The target is a DUF1778 domain-containing protein from Hyphomicrobiales, or possibly one domain of it: MKQKAQDLASLKPDSDDNQDDATPDRSMTPLEAASFIESMTAELRIMARDTKLNTLSYFLEMARVEASAEIVRQARSSDDSQ

The starting design is a 67-residue minibinder: SEREILIEVLKNNIARLRKMRRGIRKALREALEEGAPPSEIRFIETVLDLVNRVIARRRRKLAALEQ

The predicted pose of the binder on its target:
Amino acid sequence: MKQKAQDLASLKPDSDDNQDDATPDRSMTPLEAASFIESMTAELRIMARDTKLNTLSYFLEMARVEASAEIVRQARSSDDSQ
Amino acid sequence: SEREILIEVLKNNIARLRKMRRGIRKALREALEEGAPPSEIRFIETVLDLVNRVIARRRRKLAALEQ
């Protein structure tokens, strides 16, 4: 029986799958959360659009826009304190 | 600076996304080993593709800030 070659190809490690020792040991700050949400909603919007979930795609884009605005606001707050 | 703060945020978010991706890859491997239905495999692959695209988006933004 042949190895699961498809598994190995899709699961092969690369430098991006290194252990998570660089991951912060704390919960997200608001800036980190807004930045994460902005990117995630951007990609979810595309998924929704490509599957013809047009209303959902619209709401995801509105969430992305709000998250983008929040990134700016949070970054200015943090910079002002230094 | 604002730029330096955003760079650190992006690096931290990429690290968290890579941890998530590692878990999703494990789930895919286990589903394949158990002979899960093709629809379940396609769903996990879709989630993995989403996470890869989010990482790529974050990396592009990081590169733009570091130039």
């Amino acid at each position: 029986m042949k190895q699961k070659a498809q598994d190995l190809a899709s699961l092969k490690p690369d430098s991006d799958d290194n252990q998570d020792d660089a991951t912060p040991d704390r919960s997200m700050t608001p800036l980190e959360a807004a930045s994460f949400i902005e990117s995630m909603t951007a990609e979810l919007r595309i998924m929704a659009r490509d599957t013809k979930l047009n209303t959902l795609s619209y709401f995801l884009e509105m969430a992305r826009v709000e998250a983008s605005a929040e990134i700016v606001r949070q970054a200015r707050s943090s910079d002002d304190s230094q | 600076s604002e730029r330096e703060i955003l760079i650190e945020v992006l690096k931290n978010n990429i690290a968290r996304l890579r941890k998530m991706r590692r878990g999703i890859r494990k789930a895919l491997r286990e589903a394949l080993e158990e002979g899960a239905p093709p629809s379940e495999i396609r769903f996990i692959e879709t989630v993995l593709d989403l996470v890869n695209r989010v990482i790529a988006r974050r990396r592009r933004k990081l590169a733009a800030l570091e130039q």

The binder's two helices lie against a helical face of the target that includes L31, E32, S35, F36, S39, M40 and E43. The first binder helix also reaches target A75, S78 and D79, and runs beside an acidic loop containing D16, D17 and D20. All structures and binding outcomes here are computed, not measured. Each step makes substitutions in the incumbent, the best binder so far, and is compared with it.

## Step 1: A15->M + L50->Q

Binder A15 rests on target T23 and hydrogen-bonds to it through the backbone, while L50 packs against target M40, E43, L44 and M47. The variant is less likely to bind, by the model, and has no reliable pose. A polar glutamine may suit that largely hydrophobic patch poorly, or methionine may crowd the loop.

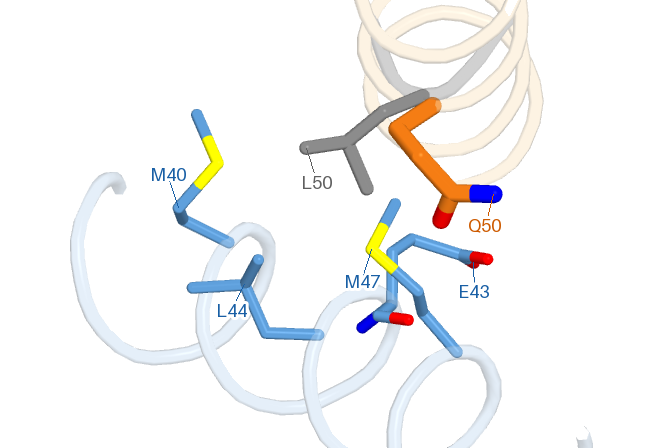
L50->Q, laid onto the incumbent's pose near target M40, E43, L44 and M47, with the old side chain gray, the new one orange and target residues blue. Each close-up shows one of several predicted models, with close polar atoms joined by dashes; the text follows the consensus of the predictions, so the two can differ.

## Step 2: N13->D + R59->W

N13 hydrogen-bonds to target S35 and the backbone of E32, and packs on F36; R59 only grazes target D16. The model sees little difference, so the incumbent stays. D13 keeps just the bond to S35, while W59 lies against target L8, L11, K12 and P13. Gains and losses may cancel, or both substitutions may be nearly neutral.

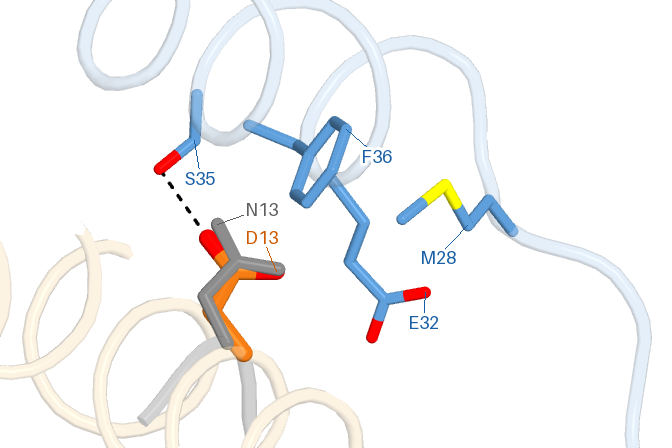
N13->D beside target M28, E32, S35 and F36.

## Step 3: A15->V + L32->Y

A15 sits against target T23, whereas binder L32 has no consistent partner. Binding becomes less likely in the model, and the pair is dropped. With no dependable pose, the cause is uncertain, though a branched valine may fit badly where alanine lies close to the loop.

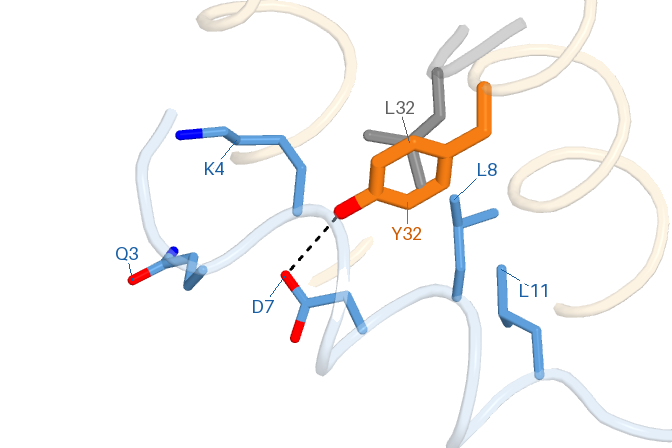
L32->Y near target Q3, K4, D7, L8 and L11.

## Step 4: R25->K + V54->Y

R25 forms a salt bridge with target D17, and V54 packs among target S39, M40 and E43. The model rates this variant less likely to bind and cannot place it with confidence. Lysine preserves the charge, so the likelier culprit is tyrosine, a large ring in a space that held valine.

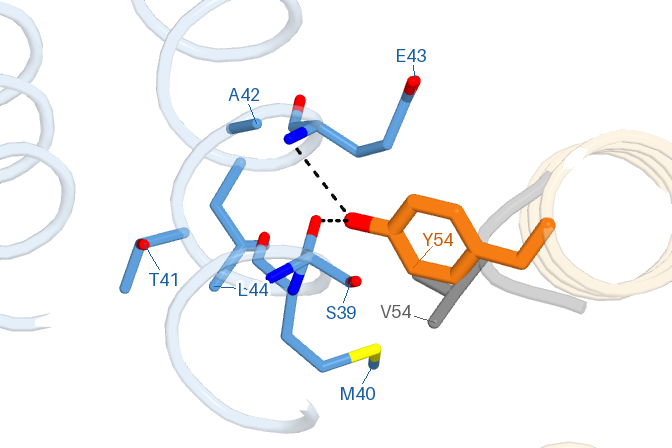
V54->Y beside target S39, M40, E43 and L44.

## Step 5: E2->I + R16->W

E2 touches target A75 and makes a backbone hydrogen bond to D79, whose negative charge it shares. R16 packs on target P24 and M28, pairs with E32 and bonds to the backbone of R26, another like-charged neighbor. This variant is more likely to bind, by the model, and becomes the incumbent.

I2 packs on target D79, and W16 spreads across target T23, P24, M28 and E32. Each substitution replaces a possible repulsion with nonpolar contact, which plausibly outweighs the lost salt bridge. Their shares of the gain cannot be separated.

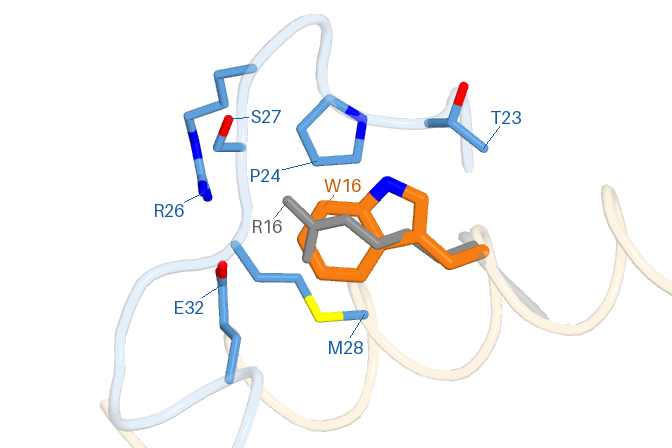
R16->W among target T23, P24, R26, M28 and E32.

## Step 6: A15->V + R25->W

In the new incumbent, A15 touches target D21 and T23, and R25 bridges to target D14 and D17. The predicted chance of binding falls, with no convincing pose, and neither change is kept. Tryptophan cannot supply the charge those aspartates favor, but valine at 15 also appeared in step 3 and may share the blame.

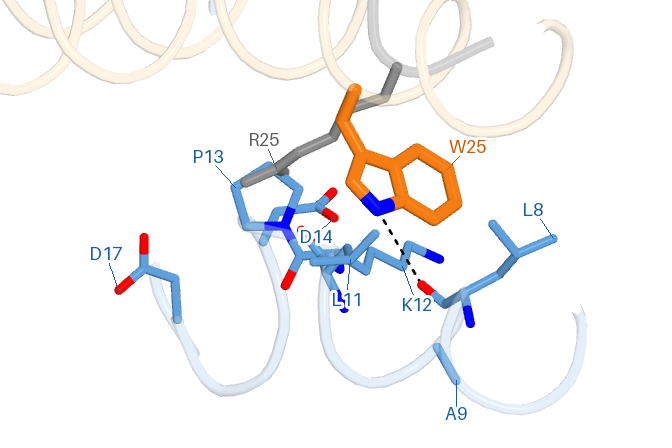
R25->W near target L11, P13, D14 and D17.

## Step 7: L6->I + R18->A

L6 brushes target I71 and A75. R18 packs on target D16 and D21, bonding to the backbone of the former and forming a salt bridge with the latter. By the model, the variant is less likely to bind, and its placement is uncertain. Alanine can make neither of arginine's polar links, which probably matters more than the reshaping at position 6.

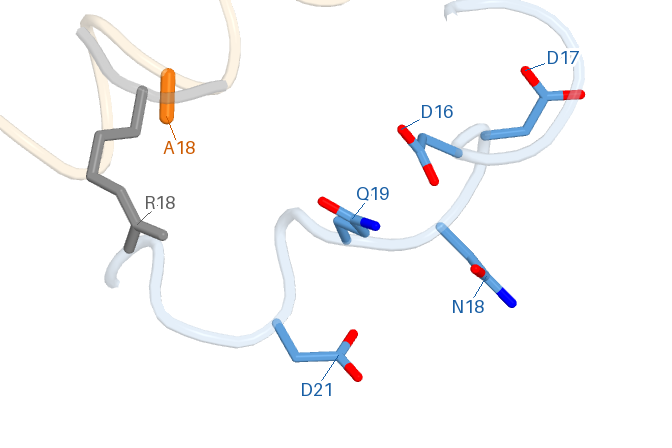
R18->A beside target D16, D17 and D21.

## Step 8: K19->V + L50->E

K19 now has no stable contact, while L50 still covers target M40, E43, L44 and M47. The model finds binding far less likely and offers no trustworthy pose. Glutamate would put a charge against hydrophobic side chains and next to negative E43. Together with step 1, this suggests that position 50 should stay nonpolar, although neither step changes it alone.

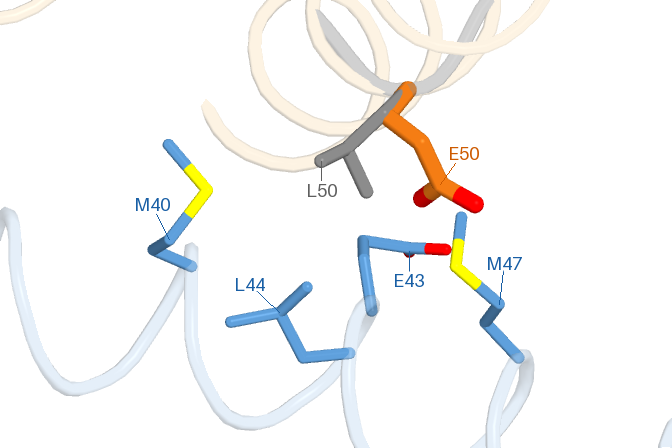
L50->E, laid onto the incumbent's pose near target M40, E43, L44 and M47.

## Step 9: R59->K

R59 makes a salt bridge with target D16 in the incumbent. The predicted likelihood of binding hardly moves, and arginine is retained. K59 only skims D16, so this bridge seems to contribute little.

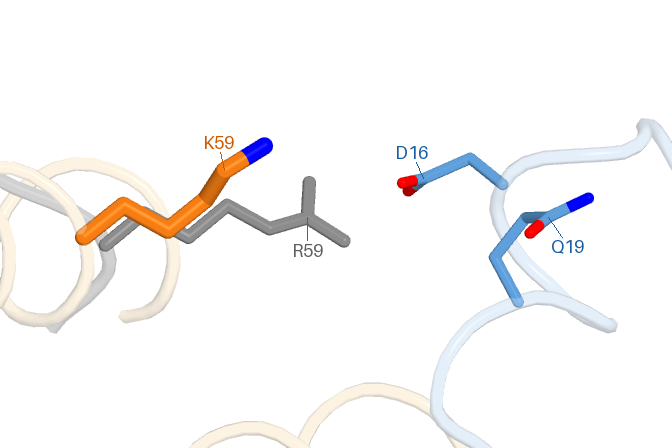
R59->K near target D16 and Q19.

## Step 10: N12->S

N12 packs on target P24 and hydrogen-bonds to E32. The variant is about as likely to bind, by the model, and does not displace the incumbent. Serine loses P24 but keeps the bond to E32, suggesting that a small donor is enough here.

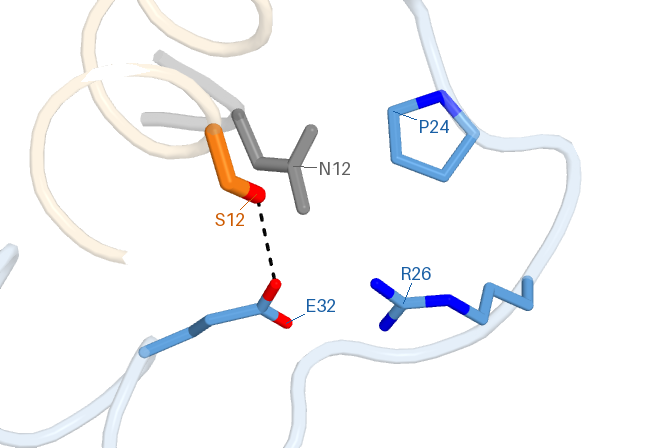
N12->S beside target P24, R26 and E32.

## Step 11: N13->Y

N13 lies against target F36, bonding to S35 and to the backbones of E32 and F36. This single substitution makes binding far less likely in the model, with no credible pose. Tyrosine is probably too large for a position so close to the target helix.

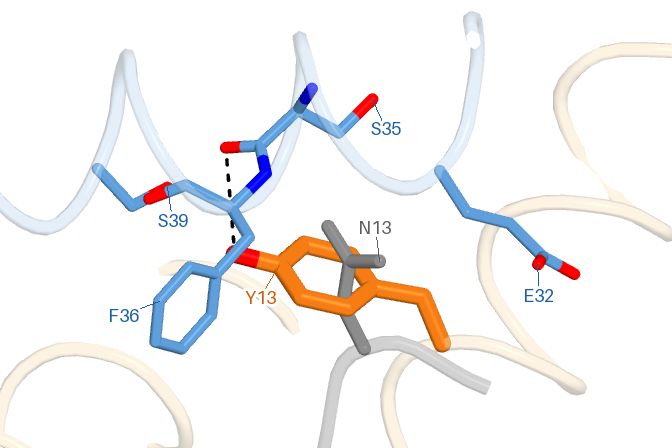
N13->Y against target E32, S35, F36 and S39.

## Step 12: W16->M

W16 covers target T23, P24, M28 and E32. With methionine the design is less likely to bind, by the model, and no firm pose emerges. Hydrophobicity alone appears insufficient: a slender, flexible chain presumably cannot cover this patch as the broad indole ring does.

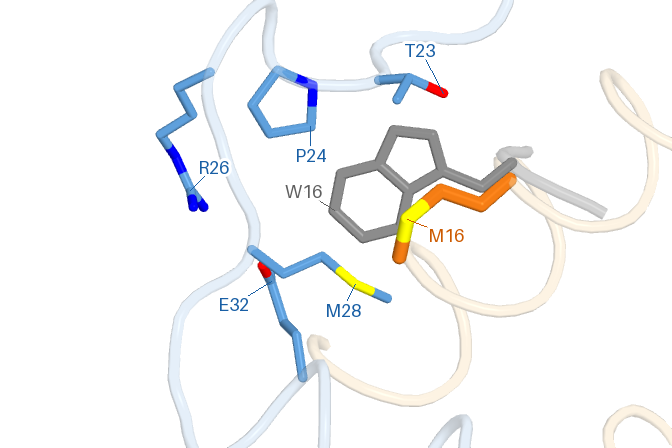
W16->M among target T23, P24, R26, M28 and E32.

## Step 13: L10->D + R25->K

L10 makes only glancing contact with target S35, and R25 pairs with target D14 and D17. The model judges this variant far more likely to bind, and it takes over as incumbent.

K25 keeps the same salt bridges, and D10 has no regular target partner. Elsewhere, binder R58 gains contact with target S35, while N13 loses its bonds to S35 and the F36 backbone. These shifts do not explain so large a gain, and neither substitution can be credited alone. The result does support suspecting tyrosine in step 4.

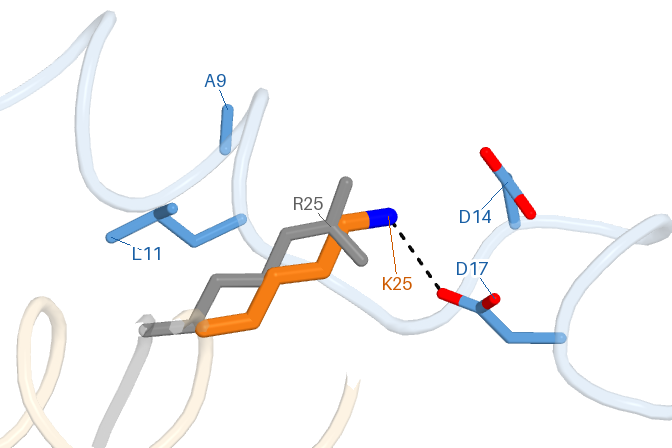
R25->K near target A9, L11, D14 and D17.

## Step 14: E45->A

Binder E45 lies near the like-charged target D7. Predicted binding is essentially unchanged, so E45 stays. Alanine makes no lasting contact, and the repulsion it removes was probably weak.

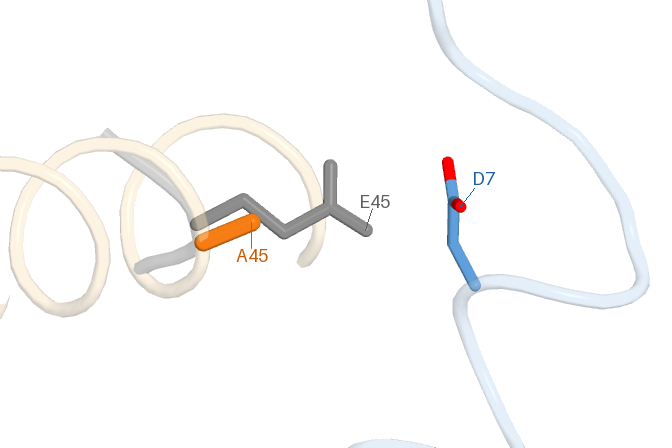
E45->A near target D7.

## Step 15: R58->H

R58 packs on target S35, bonds to its backbone and to S39, and forms a salt bridge with E38. Binding is far more likely with histidine, by the model, making this the incumbent.

H58 packs on both serines and keeps the bond to S39. Binder K61 now bonds to target S35 and S39 and takes over the bridge to E38. The compact ring seems to fit the serines while leaving room for lysine, so part of the benefit may come through a neighbor.

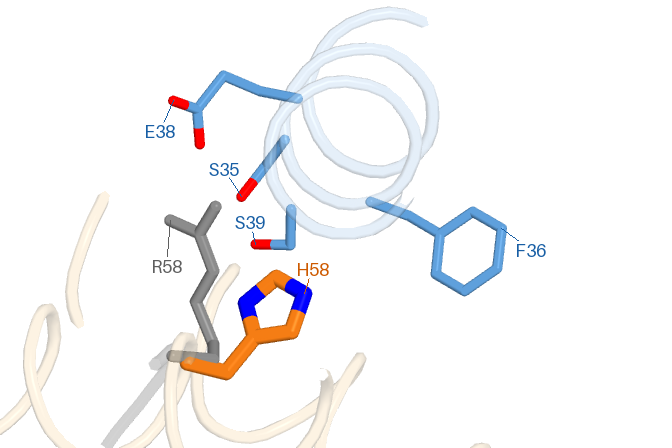
R58->H beside target S35, F36, E38 and S39.

## Step 16: N12->V + N13->H

N12 touches target P24 and bonds to E32; N13 bonds to the E32 backbone and packs on F36. The pair leaves the design far less likely to bind in the model, and is rejected. V12 keeps P24 but cannot bond to E32. H13 retains its backbone bond and packs on target M28, E32 and F36, yet binder L6, A15 and H58 each lose contact elsewhere. The missing donor may be responsible, or the ring may nudge the binder out of position.

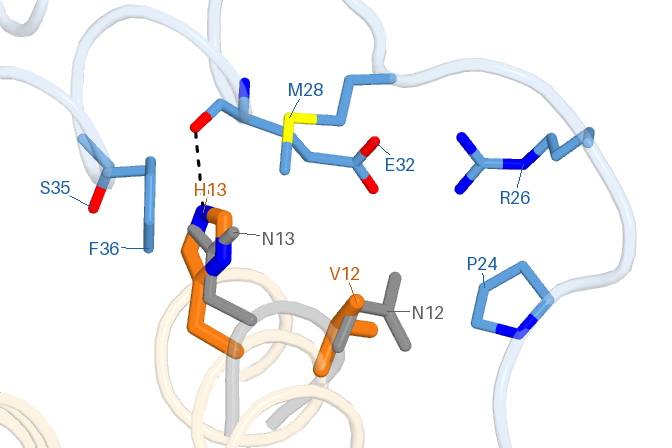
N12->V + N13->H near target P24, M28, E32, S35 and F36.

## Step 17: R18->K

R18 packs on target D16 and D21, with a hydrogen bond to the D16 backbone and a salt bridge to D21. The model rates the two designs about equally, and R18 remains. Lysine reproduces these contacts and adds a bridge to D16, so either long cation appears to serve.

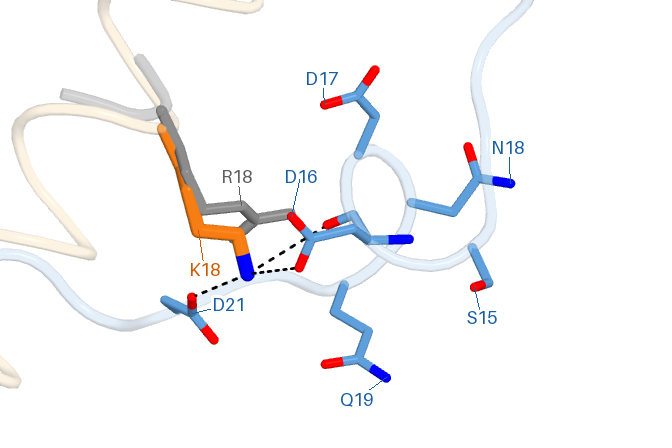
R18->K beside target D16, D17 and D21.

## Step 18: N13->Y

The substitution from step 11 is now made in an incumbent where N13 touches target F36 and bonds only to the E32 backbone. Again the design is far less likely to bind, by the model, and lacks a reliable pose. The repeat in a different background strengthens the case that tyrosine is too bulky here.

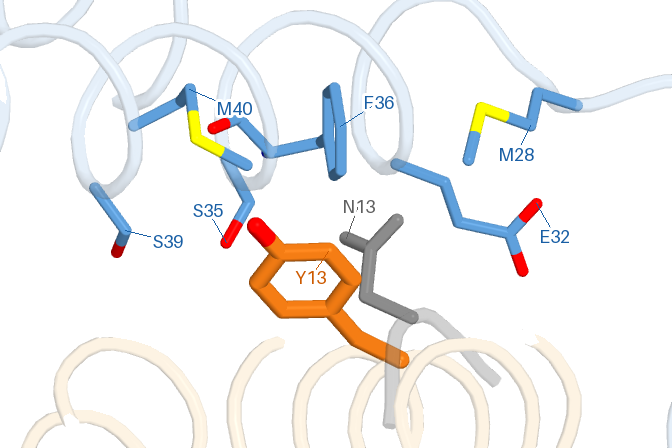
N13->Y among target M28, E32, S35, F36 and S39.

## Step 19: V9->I + R53->I

V9 packs on target L31 and E32, and R53 lies against target E43 in a salt bridge. The modelled likelihood of binding drops sharply, and the incumbent stands. Both isoleucines keep the old packing partners, but the bridge is gone, and binder L6 loses target L31. Lost charge pairing, crowding at position 9, or both could account for the fall.

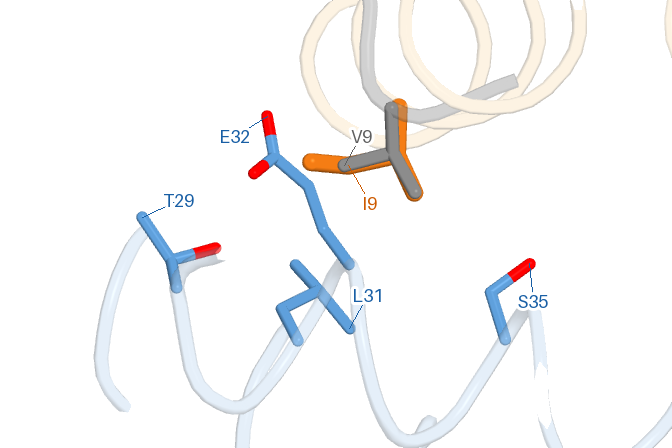
V9->I beside target T29, L31, E32 and S35.

## The resulting design

The best design overall comes from step 15 and carries E2->I + L10->D + R16->W + R25->K + R58->H: SIREILIEVDKNNIAWLRKMRRGIKKALREALEEGAPPSEIRFIETVLDLVNRVIARHRRKLAALEQ

By the model, it is far more likely to bind than the starting design, and its interface is predicted with confidence.

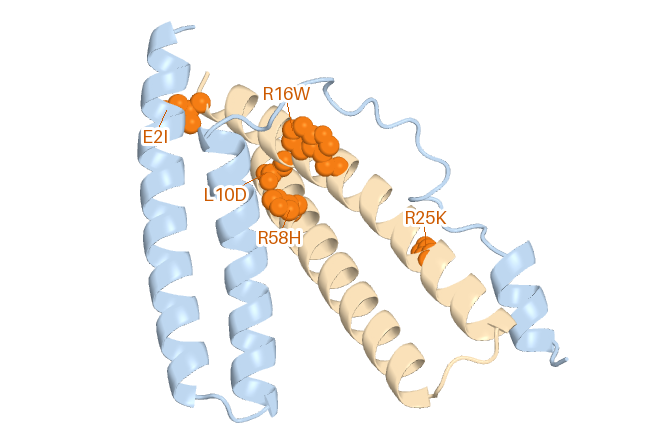
The whole final complex, with the target pale blue, the binder pale orange and side chains that differ from the start as orange spheres.

## What the target wants

The predictions favor nonpolar side chains of well-matched size at the main packing sites: binder V9 on target L31, W16 across P24 and M28, and L50 and V54 around M40. I2, I5 and L6 extend this surface toward target A75 and D79. Among these positions, the clearest single comparison is tryptophan over methionine at 16.

Along the target helix from E32 to S39, they favor compact polar residues: asparagine or serine at 12, asparagine or perhaps aspartate at 13, and histidine at 58, with K61 reaching target E38. Positive side chains suit the acidic surroundings, with lysine or arginine at 18 and lysine at 25 facing the loop, and R53 and R57 beside target E43. Positions 45 and 59 appear tolerant, and D10 accompanies a large predicted gain without a clear structural reason.

The firmest prediction against a residue concerns tyrosine at 13. Paired substitutions also argue, less directly, against enlarging A15 or V54, making L50 polar or acidic, and removing the donor at 12 or the positive charge at 18, 25 or 53.